# Minibinder variants against a Bacillota ketopantoate reductase N-terminal domain-containing protein

Target sequence: MRLLIYGAGVIGCLYATLFCEAGYDTTIYAHGERLESLKKYGLCYIKNRKRMKVTPRIIENVTNEDTYDFIFLTVRENQVHQALKELRNNNSPNIVTMVNTIEPYSDWEKMCGKGRIIPAFPGAGGSFDGNILKADLTPRLIQPTTFAEINGMETERIMMLSAIFLFCQKLKTC

Starting binder sequence: SRITRRTFPSPDGTATAAVEVVEEGDLAFIAASVLREGEDEPKLVFTQEAEPGDDVTVQEVVAHLREVIA

In silico complex, binder last:
């Protein structure tokens, strides 16, 4: 299972910590100061008042042949169009959009390719204090995340995505 | 500094988990890693700060890694 976090903001890094702690092959796409910080320090965060670090793979370019089972689109709303256009050339089948929008998903599919969009609604956030992510990784963060096919059908990829989040949830309660 | 290291295999023998505790003065760090068959080096799952002698946290990390490699 290969997972890409496309965008290294608060939401993207939060899910990266969950996926890394679950042992998934996790990559973060980043640029600018965040990219340099991730390369130098790894992804540092606070969990249950304890300092934590994970070390996902960090990339600054997504090539056409570098494919992932799921891409989690966690960029800011004003970056969505450019990100989807960049991802059009990448061969990954599934883009989970974790960005609130008033735009129809059909417009986003025109940019990245038909059938690739899985709408999701993250239920939490946090903040960075310098390079340290301060987020509560409680079950509420995992449980409020919802996703479904645009047409509402239950599919194998929705069941796979559900299994990933259920496993992350199980580890948090240990 | 004091360093302790524990390893245990996955049920199918294709992976080895490692928990390494590094204690130095008033500080300790727990490193949780997994080496999978065919890989050149262990992959870090996470590190966690702890107090020296915090056996409860070490056991929680061991239990976490057992689930990761199950």
């Amino acid at each position: 299972m290969r997972l890409l976090i496309y965008g290294a903001g608060v939401i993207g890094c939060l899910y990266a910590t969950l996926f890394c702690e679950a042992g998934y092959d996790t990559t973060i796409y980043a640029h600018g100061e965040r990219l340099e910080s991730l390369k130098k320090y790894g992804l540092c965060y606070i969990k249950n008042r304890k300092r934590m670090k994970v070390t996902p793979r960090i990339i600054e370019n997504v090539t056409n042949e570098d494919t992932y089972d799921f891409i989690f689109l966690t960029v800011r709303e004003n970056q969505v169009h450019q990100a989807l256009k960049e991802l059009r050339n990448n061969n990954s089948p599934n883009i989970v959009t974790m960005v609130n929008t008033i735009e129809p998903y059909s417009d986003w599919e025109k940019m990245c390719g038909k059938g690739r969009i899985i709408p999701a609604f993250p239920g939490a956030g946090g903040s960075f204090d310098g390079n340290i992510l301060k987020a509560d990784l409680t079950p509420r963060l995992i449980q409020p995340t919802t996703f479904a096919e645009i047409n509402g059908m239950e599919t194998e990829r929705i069941m796979m995505l559900s299994a990933i989040f259920l496993f992350c949830q199980k580890l948090k309660t240990c | 500094s004091r360093i302790t290291r524990r390893t245990f295999p996955s049920p199918d023998g294709t992976a080895t988990a490692a928990v390494e505790v590094v204690e130095e003065g008033d500080l300790a760090f727990i490193a949780a890693s997994v080496l999978r068959e065919g890989e050149d080096e262990p992959k870090l799952v996470f590190t966690q700060e702890a107090e020296p002698g915090d056996d409860v946290t070490v056991q929680e990390v061991v239990a976490h890694l057992r689930e990761v490699i199950a």

All structures and outcomes here were predicted by a model, and none has been tested experimentally.

## The binder's fourth strand

Mutating binder glutamine 48 to tryptophan made predicted binding much weaker than in the starting design, which served as the first template. Gln48, on the fourth strand, had rested against target Lys50 and Met52, whereas the variant could not be placed reliably on the target. The large indole ring may not have fitted beside those residues.

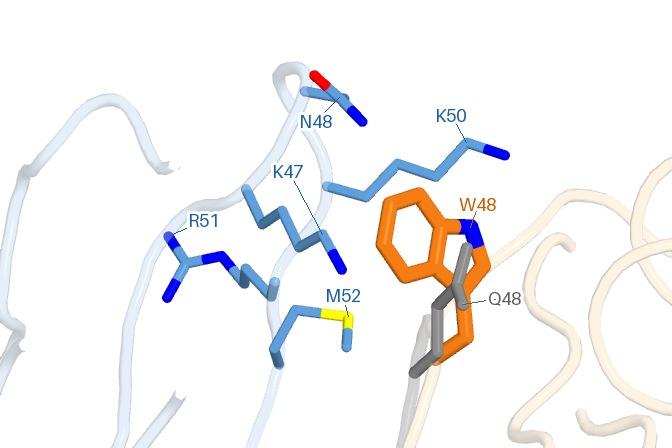
Glutamine 48 (gray) to tryptophan (orange), with the variant overlaid on the template's pose and target residues, including Lys50 and Met52, in blue. Only one of the repeated predictions is pictured each time, with dashes for its possible hydrogen bonds; the text goes by what most predictions agree on, which may be fewer bonds.

Changing the neighboring glutamate 49 to arginine was predicted to destabilize the complex greatly. Glu49 had formed a backbone-to-backbone hydrogen bond with target Arg51 and also lain against it. With arginine, no dependable binding arrangement emerged, plausibly because the mutation brought two positive charges together.

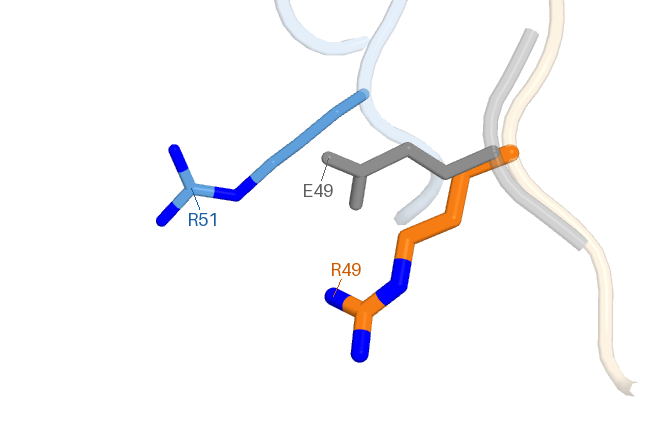
Glutamate 49 to arginine beside target Arg51, with the variant superimposed on the template's pose.

With glutamine 48 mutated to tyrosine, predicted binding was much weaker. The binder's position became uncertain, so there were no trustworthy contacts to compare with those of glutamine on target Lys50 and Met52. Together with the tryptophan result, this suggested that the site had little room for an aromatic ring.

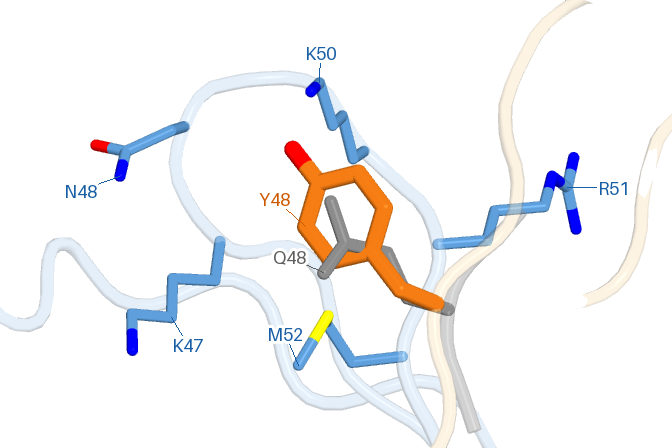
Glutamine 48 to tyrosine, overlaid on the template's pose near target Lys50, Arg51 and Met52.

The mutation of lysine 43 to arginine, earlier on the same strand, strengthened predicted binding. Lysine had only grazed target Asp25, while arginine lay against it and formed a salt bridge. Its longer reach and broad guanidinium group probably suited the carboxylate in this setting. Binder Val68 also gained contact with target Leu171, and the variant became the template.

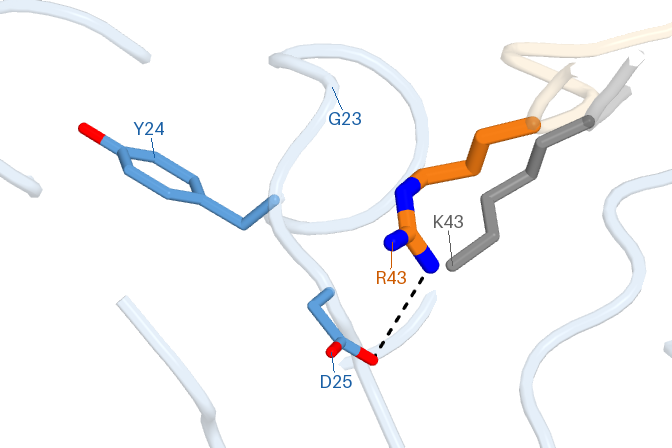
Lysine 43 to arginine, with target Gly23, Tyr24 and Asp25.

## The binder's helix near target Lys170

Mutating glutamate 67 to leucine, in the binder's helix, was predicted to destabilize the complex severely. Glu67 had made a salt bridge with target Lys170 and leaned on Leu171. The variant adopted a different pose, in which Leu67 only brushed target Met1, Tyr24, Met160, Ala163 and Ile164. A hydrophobic side chain here may have favored another placement, so the loss could not be assigned to the salt bridge alone.

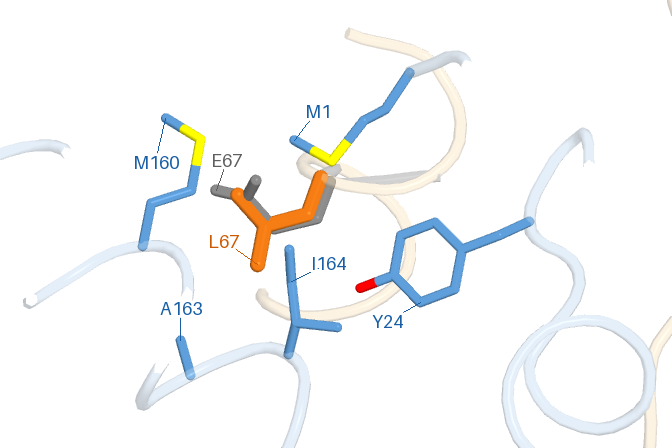
Glutamate 67 to leucine, with the template binder overlaid on the variant's pose near target Met1, Tyr24, Met160, Ala163 and Ile164.

## Along the binder's pairing strand

Predicted binding was far weaker after glutamate 49 was changed to lysine. The template had hydrogen bonded to the backbone of target Arg51 and packed against that residue, but the variant had no reliable placement. The resemblance to the arginine variant supported the inference that positive charge was unwelcome beside Arg51.

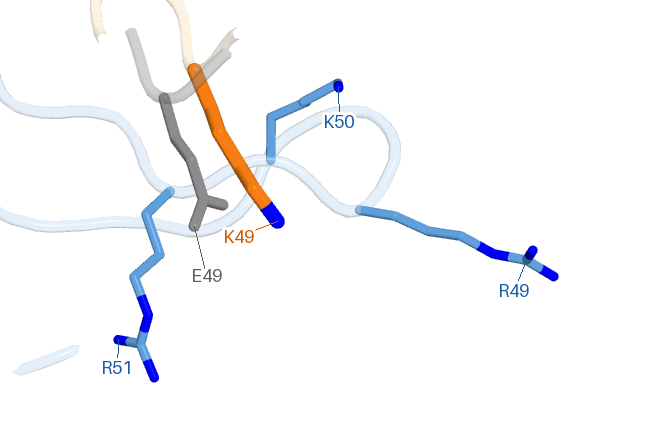
Glutamate 49 to lysine, superimposed on the template's pose beside target Arg49, Lys50 and Arg51.

Changing valine 45 to leucine was predicted to stabilize the complex. Valine had touched Glu21 in a target helix, whereas leucine met Gly23 in the following loop. Glycine leaves its backbone accessible, and the longer side chain may have covered it better. Binder Arg43 also gained contact with Gly23, and binder Phe46 with Glu21, although binder Leu44 lost its contact with target Thr55. Leu45 joined Arg43 in the template.

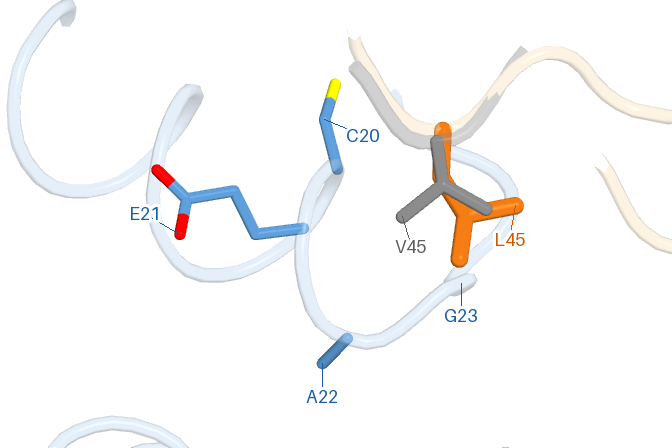
Valine 45 to leucine, with target Cys20, Glu21, Ala22 and Gly23.

Mutating threonine 47 to serine left predicted binding essentially unchanged. Both residues made the same main-chain hydrogen bond with target Lys53. Such pairing between strands does not directly involve the side chain, which may explain why threonine's methyl group was dispensable. The template kept Thr47.

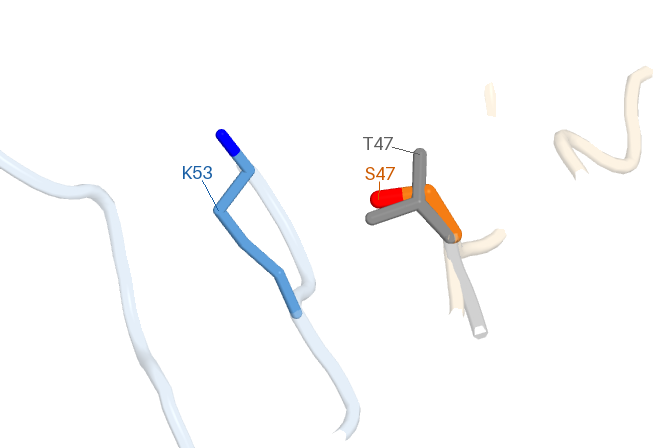
Threonine 47 to serine, beside target Lys53.

## The binder's helix near target Glu21 and Leu171

When histidine 64 was mutated to arginine, predicted binding was weaker. His64 had hydrogen bonded to the backbone of target Glu21 and nestled against both Glu21 and Leu171. Arginine exchanged these contacts for a salt bridge with Glu21, but came close to the positive charge of target Lys47. Binder Val68 also lost contact with target Ala22. The salt bridge apparently did not make up for the repulsion and poorer fit.

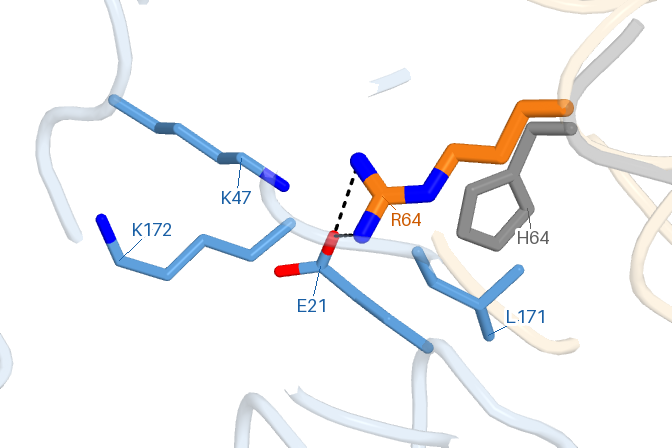
Histidine 64 to arginine, with target Glu21, Lys47, Leu171 and Lys172.

Changing histidine 64 to alanine was predicted to destabilize the complex greatly. The methyl side chain scarcely reached target Leu171 and kept neither the hydrogen bond nor the packing with Glu21. Binder Val68 again parted from target Ala22. Histidine, which stayed in the template, seemed to suit this site by offering a polar group on a ring large enough to touch both Glu21 and Leu171.

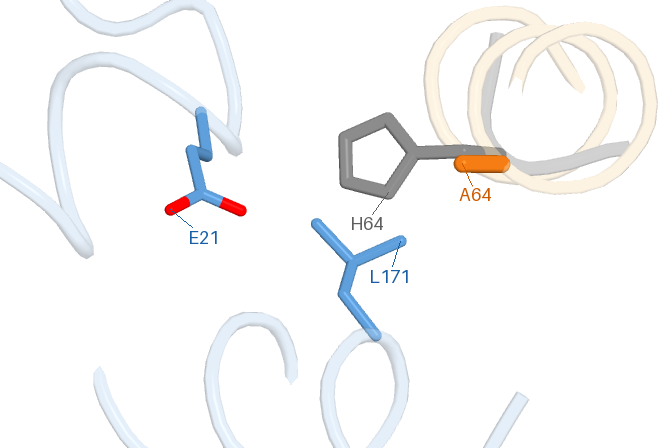
Histidine 64 to alanine, with target Glu21 and Leu171.

## The binder's strand facing target Arg51, Met52 and Asp25

Mutating glutamate 49 to aspartate made no appreciable difference to predicted binding. The shorter acid preserved both the backbone hydrogen bond and the packing with target Arg51, suggesting that glutamate's full length was unnecessary. The mutation was not carried forward.

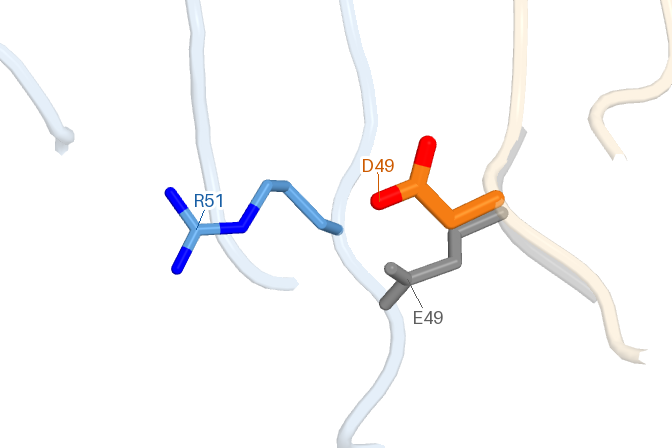
Glutamate 49 to aspartate, beside target Arg51.

With glutamate 49 changed to glutamine, the complex was predicted to be about as stable as before. The neutral amide kept the same backbone pairing and packing with target Arg51. Taken together, the variants here implied that avoiding a positive charge mattered more than supplying a negative one. Glu49 remained in the template.

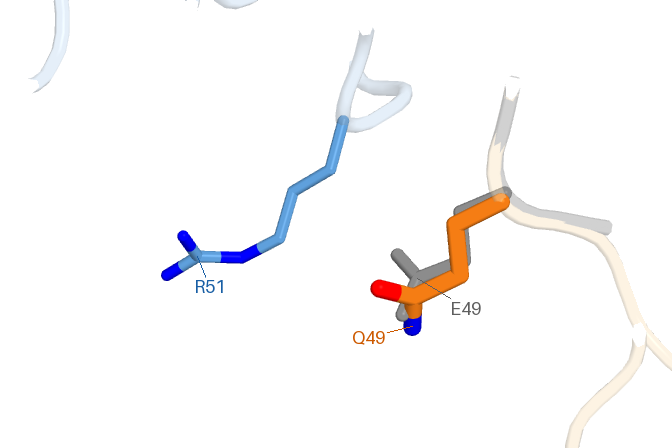
Glutamate 49 to glutamine, beside target Arg51.

The mutation of phenylalanine 46 to histidine made predicted binding much weaker. Phe46 had spanned Glu21 on the target helix and Met52 on the target strand. Histidine retained only the Met52 contact, and binder Val68 lost its contact with target Ala22. The smaller, more polar ring probably filled the space between helix and strand less well.

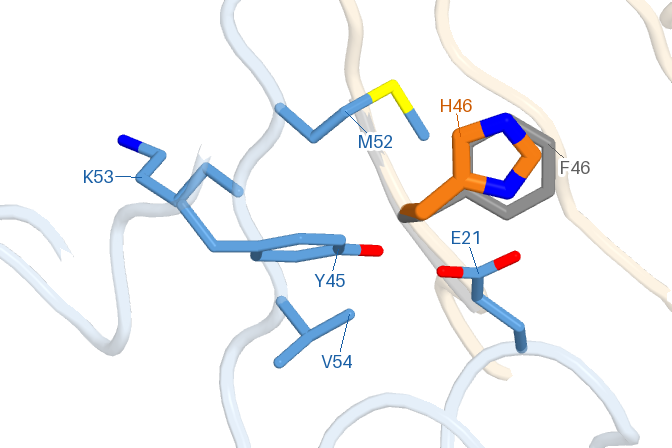
Phenylalanine 46 to histidine, with target Glu21, Tyr45, Met52, Lys53 and Val54.

Changing glutamine 48 to valine gave stronger predicted binding. In this template Gln48 packed only against target Met52, whereas valine met both Met52 and Lys50, and binder Thr57 also gained packing against Lys50. Valine is compact and its branched side chain favors strand geometry, so it may have supported the pairing while fitting where the aromatic rings had not. Val48 was added to the template.

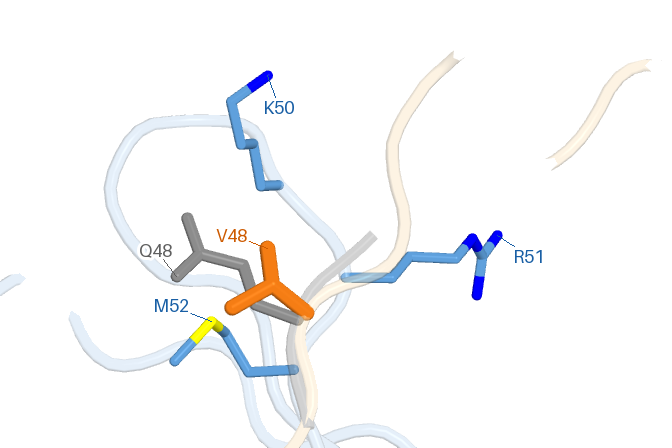
Glutamine 48 to valine, with target Lys50, Arg51 and Met52.

Mutating arginine 43 back to lysine left predicted binding about the same. Lysine still touched target Gly23 but gave up the packing and salt bridge with Asp25. The contacts did not explain why arginine had helped earlier yet was dispensable here; perhaps it mattered less once Leu45 and Val48 were present. The template retained Arg43.

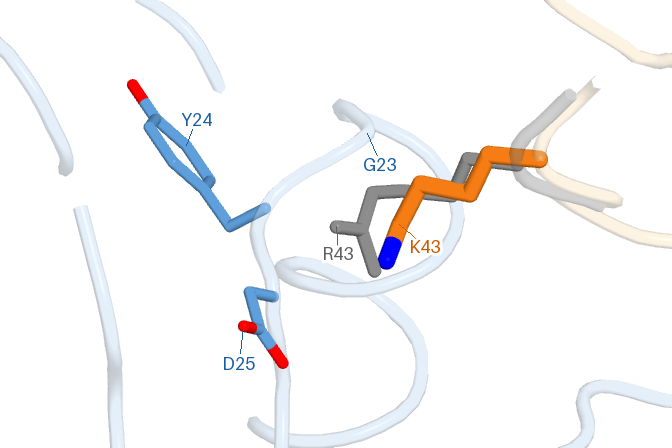
Arginine 43 to lysine, with target Gly23, Tyr24 and Asp25.

## Positions facing target Lys170 and Lys53

Changing glutamate 67 to aspartate had little effect on the predicted stability of the complex. Glu67 had formed a salt bridge with target Lys170 and rested against Leu171 and Cys174, while aspartate made only glancing contact with target Phe167, Lys170 and Leu171. The salt bridge therefore seemed inessential. Given the leucine variant, a polar or acidic character may have counted for more than any one contact. Glu67 was kept.

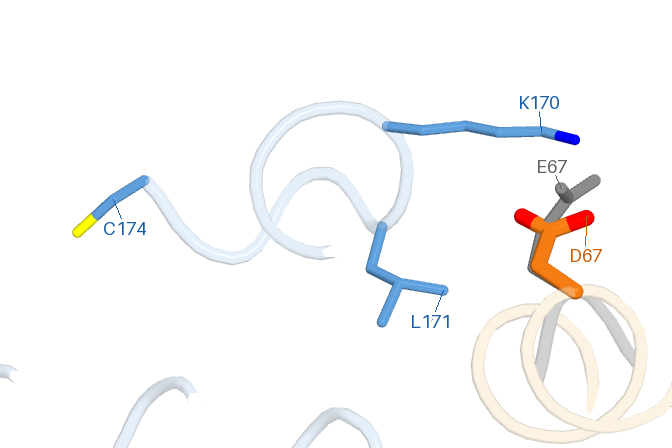
Glutamate 67 to aspartate, with target Lys170, Leu171 and Cys174.

After threonine 47 was mutated to glutamate, predicted binding was much the same. Glutamate preserved the backbone hydrogen bond with target Lys53 and added a salt bridge to it. Surface ion pairs often contribute little because water competes for both charges, which may have been the case here. The mutation was not adopted.

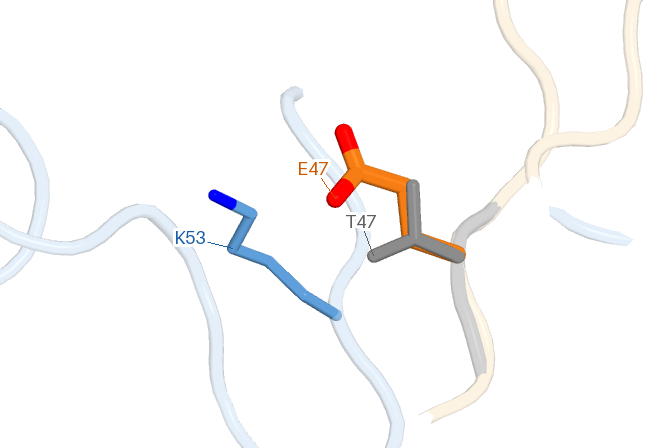
Threonine 47 to glutamate, beside target Lys53.

## The whole interface

The best design combined lysine 43 to arginine, valine 45 to leucine and glutamine 48 to valine. Its predicted binding was much stronger than that of the starting design, and its interface was modelled with confidence.

Final binder sequence: SRITRRTFPSPDGTATAAVEVVEEGDLAFIAASVLREGEDEPRLLFTVEAEPGDDVTVQEVVAHLREVIA

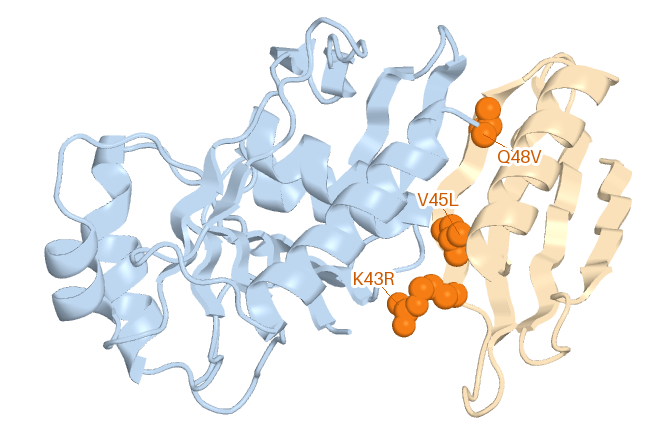
The final complex, with the target in pale blue, the binder in pale orange and the side chains that differ from the start as orange spheres.

The predictions favored a binder strand paired with the target strand, through backbone hydrogen bonds from binder positions 47 and 49 to target Lys53 and Arg51. Position 47 accepted threonine, serine or glutamate, and position 49 accepted acidic or neutral polar side chains. For packing, they favored phenylalanine at 46 between target Glu21 and Met52, a compact valine at 48 against Lys50 and Met52, and leucine at 45 over Gly23. Arginine at 43 reached target Asp25, although lysine did about as well in the final template.

On the binder's helix, the predictions favored His64 against target Glu21 and Leu171, and an acidic residue at 67. Binder Val68 touched target Ala22 and Leu171, and binder Thr57 and the loop residue Asp54 engaged target Lys50, but these positions were not varied. The changes to avoid, by these predictions, were a positive charge at binder position 49, a bulky aromatic at 48, histidine at 46, alanine or arginine at 64, and leucine at 67.